Tuning an antibody against a fungal SUMO protein

The starting design was an antibody Fv set against a largely acidic surface of small ubiquitin-related modifier 1 (SUMO1) from Tremellomycetes. Every structure and binding effect described here was computed, not measured.

Target sequence: MSDAGSPSNAAETKPKADDNTLNIKIRATDGSEVFFKIKKTTKLNKLKNAYADRVGQDPGAIRLLFDGQRILDNATADDLDMEDGDVVDVLLEPQEAIVTRWQIVSSAVLLAS

Starting design: VH: EVQLVESGGGLVQPGGSLRLSCAASGFTLSSYHISWVRQAPGKGLEWVSVIGRRGSTNYADSVKGRFTISRHNSKNTLYLQMNSLRAEDTAVYYCARPGRKDQVWGQGTTVTVSS VL: DIVMTQSPSFLSASVGDRVTITCRASQGVERIFFAWYQQKPGKAPKLLIYAASNLASGVPSRFSGSGSGTEFTLTISSLQPEDFATYYCQQRNFNFIRTFGQGTKLEIK

Structure prediction before any mutation:
């Protein structure tokens, strides 16, 4: 009679990939949402770049916020203790430094409307 | 149901050794950073040690060189090996998954170091 | 090493009072790694505030947290009988090393 318990230890043979991944929701100010599955070790700059690419935005034109705080590009989800289903907000970067004098006038009128 | 249960506490002489266990259910220990936190009678909370998802470890200076945190993945169990015990190690020892907002704490196990 | 010092260490107050507990860190800490805990006798600590100012699930809105850098506060706007407990501030670093303050014991008159 063989020792029948050995093939039943599947949990010992390989770490589950899902244990190292998170489902993250990125939420824009217009209420749109994009879902990503990322590794906990992924740099969040990579998430920013992937989001920007999917929605057709320049990565330098957006910022990501987590718990109301700007995410440092070199931080990982693991560094921030992100949990499955967590929400990351996306906002546009301010564009004040490149506005010319007559563009400033035009921009002020547009922002007031 | 997500749960951590500590065991292995007891009375031990100074200089002795003791191994604490922490059994997890409802989640996989190796997917999280897991810590030991202790509390001496009538005193505050003291972080003791952490084991990371990939097995990296860190220790409080007060226990470094004497305590060893480890994990047995197939048993889903965390251990704290405590050597060269001192009276100041007398405490309730908590096993915790102290995530940013989703946390699990055990009820603690008591270690008493006394002659 | 970071030292976290709470003030006061002991506080006695009446139901309905506004209570403020201060935590000072010996060096700057990240708000996202800063937390407050409540602990009642014979119980494990309970997370109260995370990321300096966010209420944990199920925590009443009379609790609030604020601060940054080296100084953080926990405020209870209208003290209730169930709020008698010991309160701890806690920070961590990027290596998941944690430091608790020494605690503030709040007793209800």
């Amino acid at each position: 009679m063989s020792d029948a318990g050995s093939p039943s230890n599947a949990a010992e043979t390989k770490p589950k990939a899902d244990d190292n991944t998170l489902n993250i929701k990125i939420r824009a100010t217009d209420g749109s949402e994009v879902f990503f599955k990322i590794k906990k070790t992924t740099k969040l700059n990579k998430l920013k770049n992937a989001y920007a690419d999917r929605v057709g935005q320049d990565p330098g034109a957006i910022r990501l916020l987590f718990d109301g705080q700007r995410i440092l590009d070199n931080a990982t989800a693991d560094d921030l203790d992100m949990e499955d289903g967590d929400v990351v907000d996306v906002l546009l970067e301010p564009q004040e430094a490149i506005v010319t004098r007559w563009q400033i006038v035009s921009s002020a009128v547009l922002l007031a409307s | 149901e997500v749960q951590l249960v500590e065991s292995g506490g007891g009375l031990v002489q100074p200089g002795g050794s003791l191994r604490l266990s922490c059994a997890a259910s409802g989640f996989t220990l190796s997917s999280y950073h897991i810590s030991w936190v202790r509390q001496a009678p009538g005193k505050g909370l003291e972080w003791v040690s952490v084991i990371g998802r990939r097995g990296s470890t860190n220790y409080a200076d007060s226990v470094k060189g004497r305590f060893t945190i480890s994990r047995h993945n197939s048993k889903n169990t965390l251990y704290l090996q405590m050597n060269s015990l001192r009276a100041e190690d007398t405490a309730v020892y908590y096993c915790a998954r102290p995530g940013r907002k989703d946390q699990v704490w055990g009820q603690g196990t008591t270690v008493t170091v006394s002659s | 090493d970071i030292v976290m010092t709470q003030s006061p260490s002991f506080l006695s107050a009446s139901v309905g009072d506004r209570v403020t507990i201060t935590c000072r860190a010996s060096q700057g800490v990240e708000r996202i790694f800063f937390a407050w805990y409540q602990q009642k006798p014979g119980k494990a600590p309970k997370l109260l505030i995370y990321a300096a100012s966010n209420l944990a699930s199920g925590v009443p809105s009379r609790f609030s947290g604020s601060g940054s850098g080296t100084e953080f506060t926990l405020t209870i706007s209208s003290l209730q009988p169930e709020d008698f407990a010991t309160y701890y501030c806690q920070q961590r670093n990027f290596n998941f090393i944690r430091t608790f303050g020494q605690g503030t014991k709040l007793e209800i008159k």

Numbering runs sequentially along each chain. Antibody residues are labelled heavy or light, and unlabelled ones belong to the target.

Heavy His33 and Arg53 met Asp78, while heavy Arg100 and Lys101 in CDR-H3 reached Asp86. Light Ile32, Phe33, Phe94 and Phe96 lay along Asp79, Leu80 and Asp81, where light Arg92 added polar contacts. Each candidate was made from the best design so far and compared with it.

1. Light R92I replaced a CDR-L3 arginine that hydrogen-bonded to the Asp79 backbone and formed a salt bridge with Asp81. Predicted affinity fell sharply. No reliable pose emerged, plausibly because isoleucine can supply neither interaction.

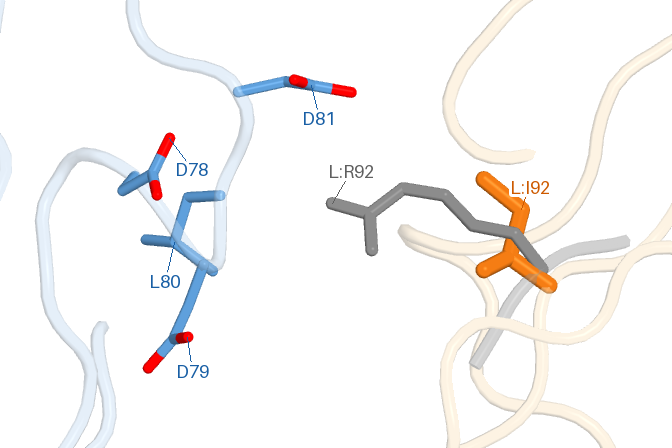
Light R92I laid onto the earlier pose near Asp79 and Asp81, with the old side chain gray, the new one orange and target residues blue. Dashes in these pictures mark polar contacts in a single prediction; the text follows the consensus of the predictions, so the two can differ.

2. Light R92E reversed the charge of that same partner of Asp79 and Asp81. This was computed to be strongly unfavorable, and the complex could not be modelled with confidence. Glutamate would probably repel the aspartates that arginine attracted.

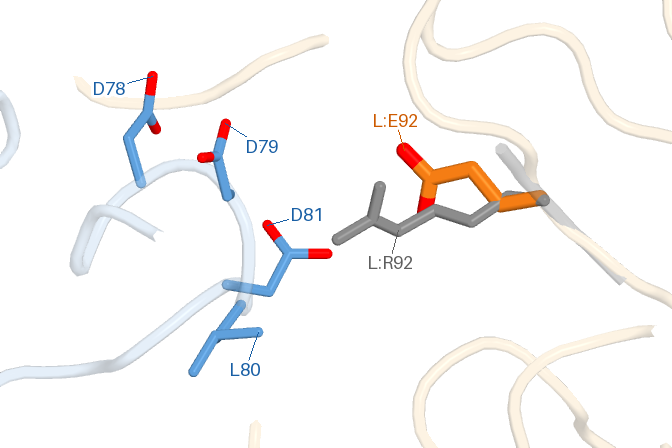
Light R92E laid onto the earlier pose, beside Asp78, Asp79, Leu80 and Asp81.

3. Heavy S31Y+H33Y came with light N54H. In CDR-H1, heavy Ser31 had grazed Asp19 and Lys40 and heavy His33 had hydrogen-bonded to Asp78, while light Asn54 in CDR-L2 brushed Asp67. The candidate badly underperformed in silico. It gave no trustworthy pose, and although the larger rings may have crowded the interface, no single substitution can be blamed.

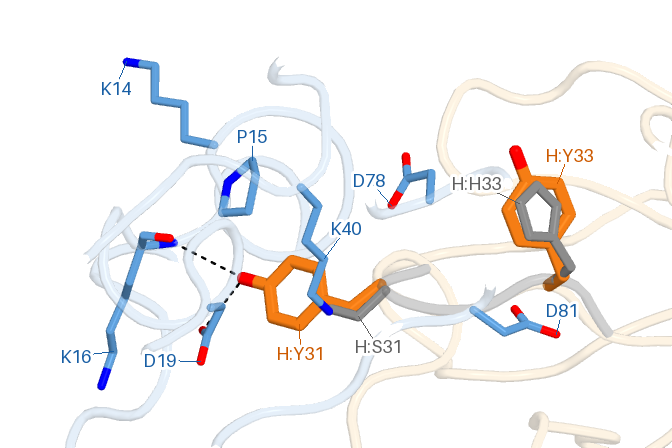
Heavy S31Y+H33Y, with target residues including Asp19, Lys40 and Asp78.

4. Light R31N shortened a CDR-L1 residue that only skimmed Gln69. Predicted affinity increased, making this the best design so far. The asparagine settled against Gln69, suggesting that a compact amide suits this neutral strand residue better than a long, charged side chain.

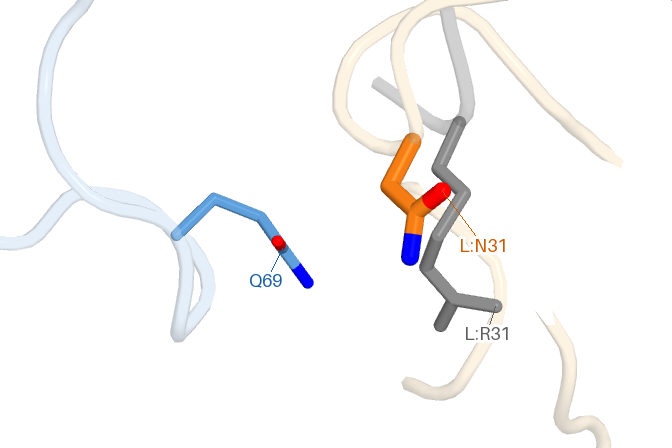
Light R31N next to Gln69.

5. Heavy S30R altered a CDR-H1 serine with no lasting target contact. Predicted affinity stayed about level, and the substitution was not kept. The arginine did form a salt bridge with Asp19, but an exposed pair at the rim may gain little over contact with water.

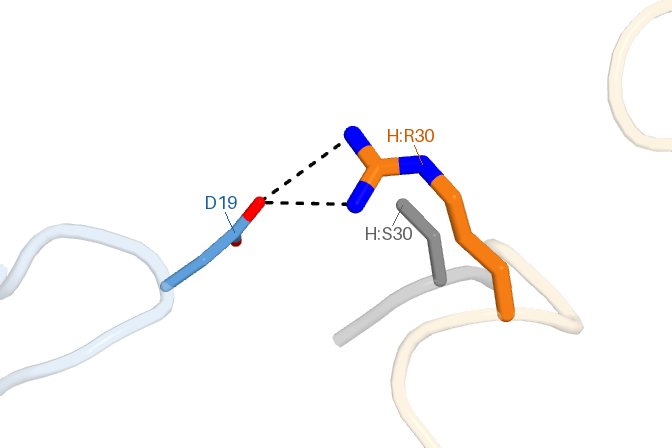
Heavy S30R next to Asp19.

6. Light F96R exchanged a CDR-L3 ring that rested on Asp81. It was predicted to be advantageous and was carried forward. The arginine made a salt bridge with Asp81 and a hydrogen bond to the Asp78 backbone, likely a better match for this acidic patch than a nonpolar ring. Elsewhere, heavy His33 regained its bond to Asp78, and light Asn54 pressed against Asp67.

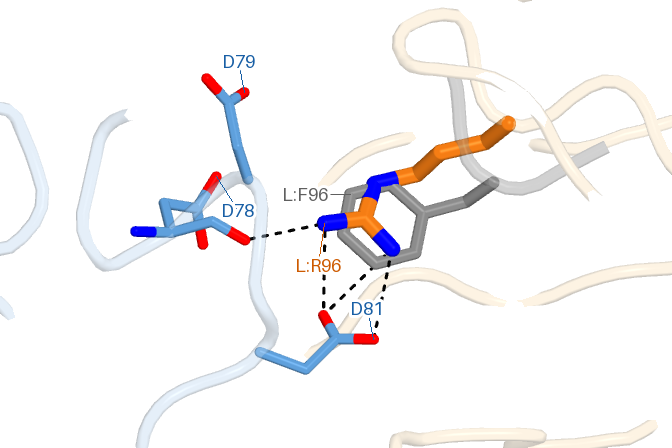
Light F96R with Asp78, Asp79 and Asp81.

7. Heavy R53Y replaced a CDR-H2 arginine that bonded to Asn20 and paired with Asp78, but sat near the like-charged Lys40. The swap was predicted to be tolerated, with no clear gain, and was set aside. Tyrosine lay against Asp78, so lost attraction and relieved repulsion may have roughly cancelled.

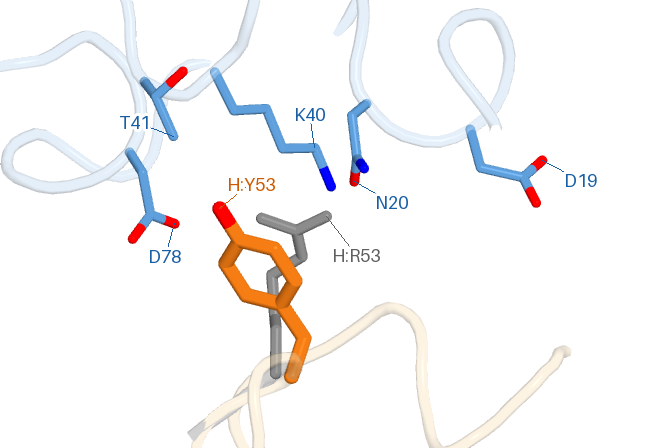
Heavy R53Y among Asn20, Lys40 and Asp78.

8. Heavy R53Y+G99Q was combined with light I32A. Heavy Arg53 sat by Asn20, Lys40 and Asp78, heavy Gly99 in CDR-H3 scarcely reached Asp81, and light Ile32 in CDR-L1 touched Phe66, Asp67, Gln69 and Leu80. Predicted affinity rose, and all three were kept. The tyrosine rested on Lys40 and Asp78, the glutamine on Asp81, and the alanine just grazed Leu80. Light Arg96 also gained a salt bridge with Asp78. Trimming one side chain while enlarging another may have let the Fv seat better, but the credit belongs to the set.

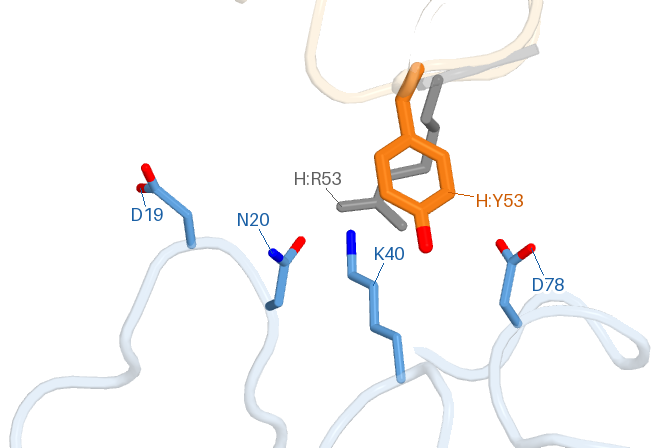
Heavy R53Y with Asp19, Asn20, Lys40 and Asp78.

9. Light Y50I changed a framework tyrosine lying against Asp67. Predicted affinity decreased. Isoleucine hardly reached Asp67, and heavy Gln99 lost its contact with Asp81. The ring's length and broad face probably help support this side of the interface.

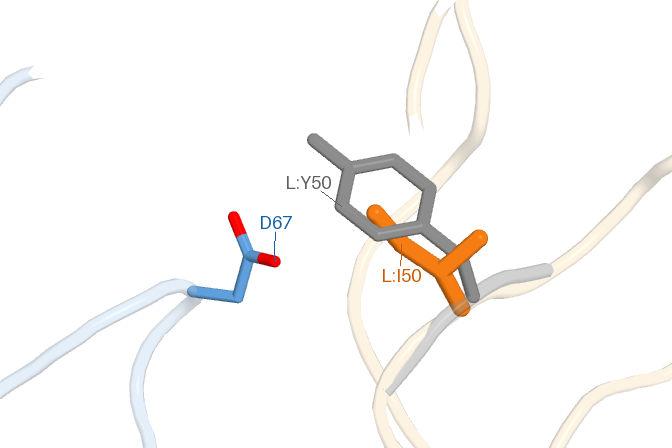
Light Y50I near Asp67, with the old binder laid onto the new pose.

10. Light A32L+Y50E+F94G altered the alanine grazing Leu80, the tyrosine on Asp67 and a CDR-L3 phenylalanine covering Leu72, Ala75 and Asp79. The combination was predicted to be severely damaging. No dependable pose was found. Stripping away two rings and placing an acid near Asp67 are plausible causes, though their effects cannot be separated.

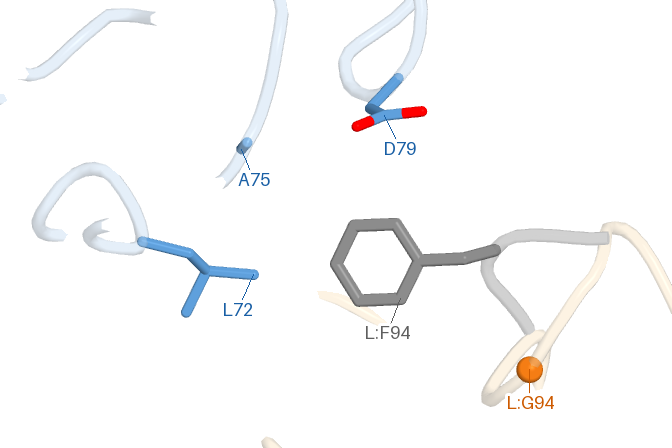
Light F94G laid onto the earlier pose, by Leu72, Ala75 and Asp79.

11. Heavy Y53R restored the original arginine in place of the tyrosine on Lys40 and Asp78. Predicted affinity fell steeply. The arginine found no stable partner, and light Asn31 lost a hydrogen bond to Gln69. Since the two residues had performed alike in candidate 7, the preference for tyrosine seems to depend on heavy Gln99, light Ala32 or both.

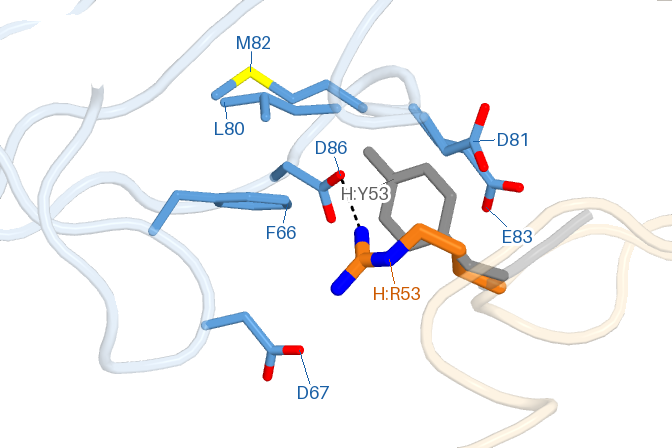
Heavy Y53R, with the old binder laid onto the new pose and target residues including Phe66, Asp67 and Asp81.

12. Heavy P98K replaced a CDR-H3 proline that made no consistent contact. This was computed to be unfavorable. The lysine only brushed Asp81, while heavy Gln99 slipped off it. Proline may matter here by holding the loop in shape.

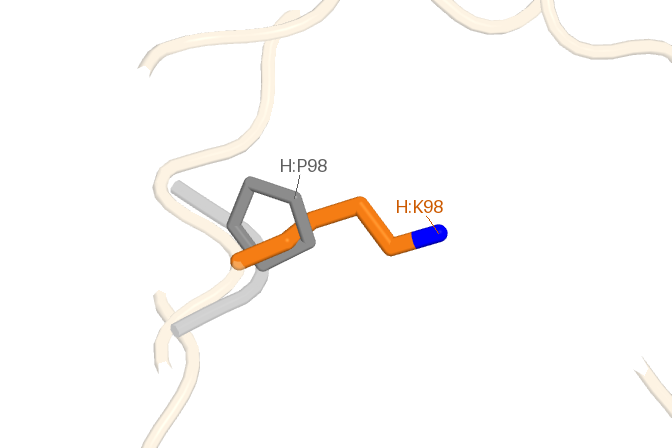
Heavy P98K, with the old binder laid onto the new pose and no target residue close enough to draw.

13. Heavy Q99G and light N31R+A32I returned three positions to their starting residues, replacing the glutamine on Asp81, the asparagine bonded to Gln69 and the alanine near Leu80. The candidate underperformed in silico. Glycine lost touch with the target, the arginine leaned on Gln69 without bonding, and the isoleucine met Leu80 and bonded to Gln69 through its backbone. The result fits the earlier predicted gains without isolating any of them.

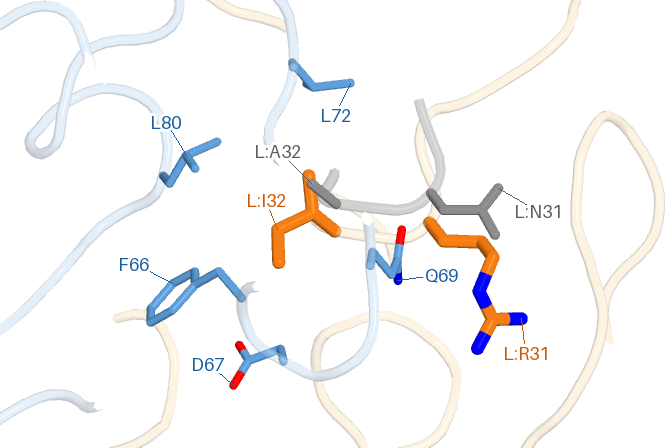
Light N31R+A32I with Phe66, Asp67, Gln69, Leu72 and Leu80.

14. Light F33H changed the CDR-L1 ring resting on Leu80. A large decrease in predicted affinity followed. The model offered no convincing pose, perhaps because the smaller, more polar histidine covers leucine poorly.

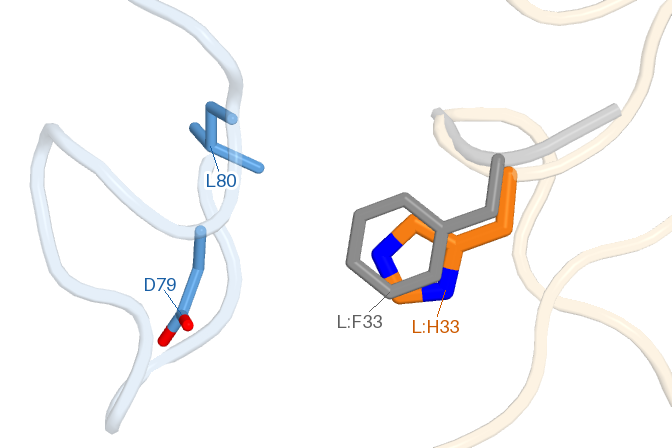
Light F33H laid onto the earlier pose, near Asp79 and Leu80.

15. Light R96I removed the arginine that paired with Asp78 and Asp81 and bonded to the Asp78 backbone. It was predicted to be highly damaging. Isoleucine held no steady contact, and gains by heavy Arg100 and Lys101 did not compensate. Together with candidate 6, this points to a need for positive charge here.

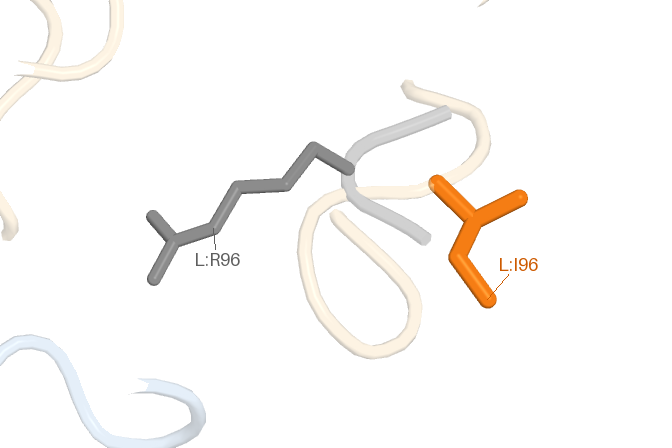
Light R96I, with the old binder laid onto the new pose and no target residue within drawing range.

16. Light N54H, this time alone, replaced an asparagine that lay against Asp67 and hydrogen-bonded to its backbone. Predicted affinity fell. Histidine kept both interactions, so the local contacts do not explain the result. Light Asn31 and Ala51 did lose their bonds to Gln69, hinting that the ring nudged neighboring residues.

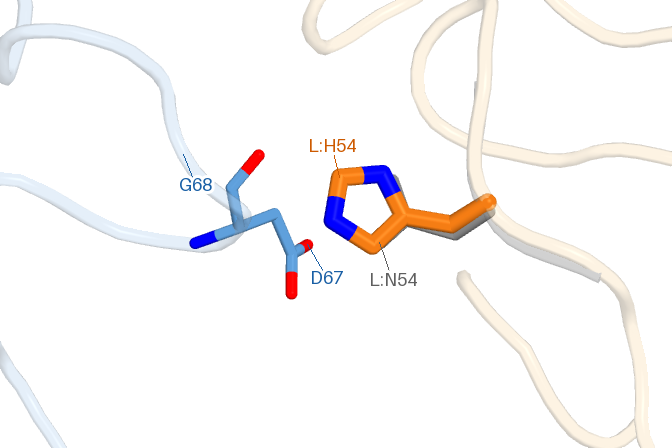
Light N54H near Asp67 and Gly68, with the old binder laid onto the new pose.

17. Heavy D102E lengthened a CDR-H3 acid sitting close to the like-charged Glu83. Predicted affinity was essentially unchanged, so the aspartate stayed. Glutamate made no persistent contact, and any relief from repulsion may have been offset by heavy Gln99 leaving Asp81.

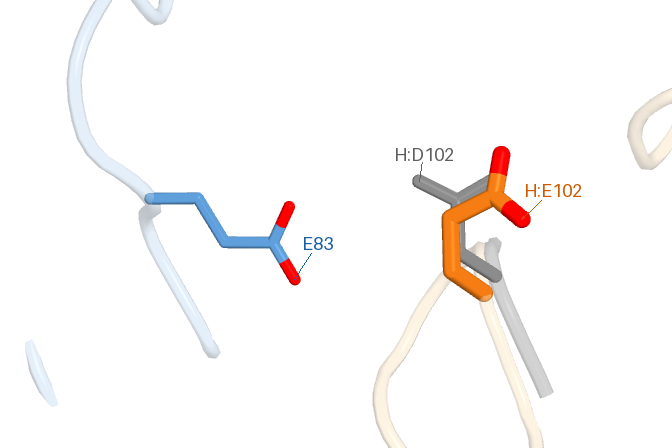
Heavy D102E near Glu83.

18. Heavy R100N replaced a CDR-H3 arginine that rested on Phe66 and Asp81, formed salt bridges with Asp67 and Asp86, and bonded to Asp81 through its backbone. Predicted affinity decreased. The Fv adopted a different pose, with the asparagine merely skimming Asp84 and Gly85. A short, neutral side chain presumably cannot span the acids that arginine linked.

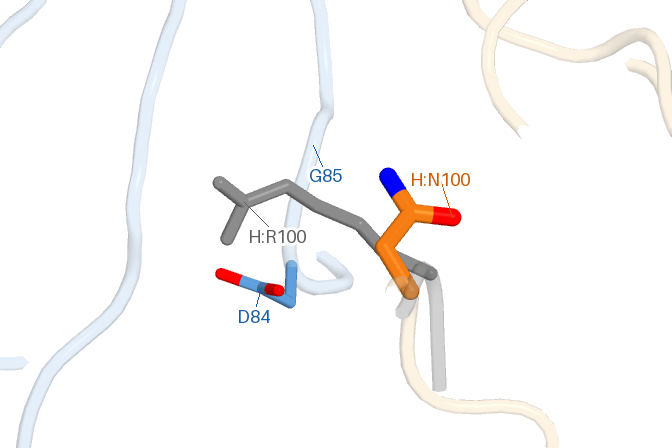
Heavy R100N near Asp84 and Gly85, with the old binder laid onto the new pose.

The best design overall was candidate 8, carrying heavy R53Y+G99Q and light R31N+I32A+F96R. It far outperformed the start in silico, and its interface was predicted with confidence.

Final design: VH: EVQLVESGGGLVQPGGSLRLSCAASGFTLSSYHISWVRQAPGKGLEWVSVIGYRGSTNYADSVKGRFTISRHNSKNTLYLQMNSLRAEDTAVYYCARPQRKDQVWGQGTTVTVSS VL: DIVMTQSPSFLSASVGDRVTITCRASQGVENAFFAWYQQKPGKAPKLLIYAASNLASGVPSRFSGSGSGTEFTLTISSLQPEDFATYYCQQRNFNRIRTFGQGTKLEIK

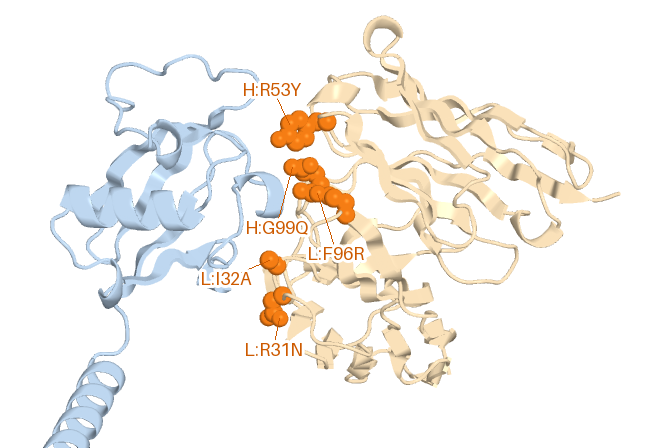
The whole final complex, with the target pale blue, the binder pale orange and side chains that differ from the start as orange spheres.

On this target, the predictions favor long, positive side chains aimed at the central acids: arginines at light 92 and 96 for the stretch from Asp78 to Asp81, and at heavy 100 for Asp67 and Asp86. Around these they favor aromatic rings, with light Phe33 on Leu80, light Tyr50 on Asp67 and, less certainly, light Phe94 over Leu72 and Ala75. Small amides suit light 31 and 54, facing Gln69 and Asp67. Heavy Tyr53, heavy Gln99 and light Ala32 are best treated as a set.

The predictions argue against neutralizing or reversing the central arginines, shrinking the rings, or replacing heavy Pro98. Extra positive charge was not enough in itself: it was computed to help at light 96, where it met the acidic cluster, but added nothing at the rim.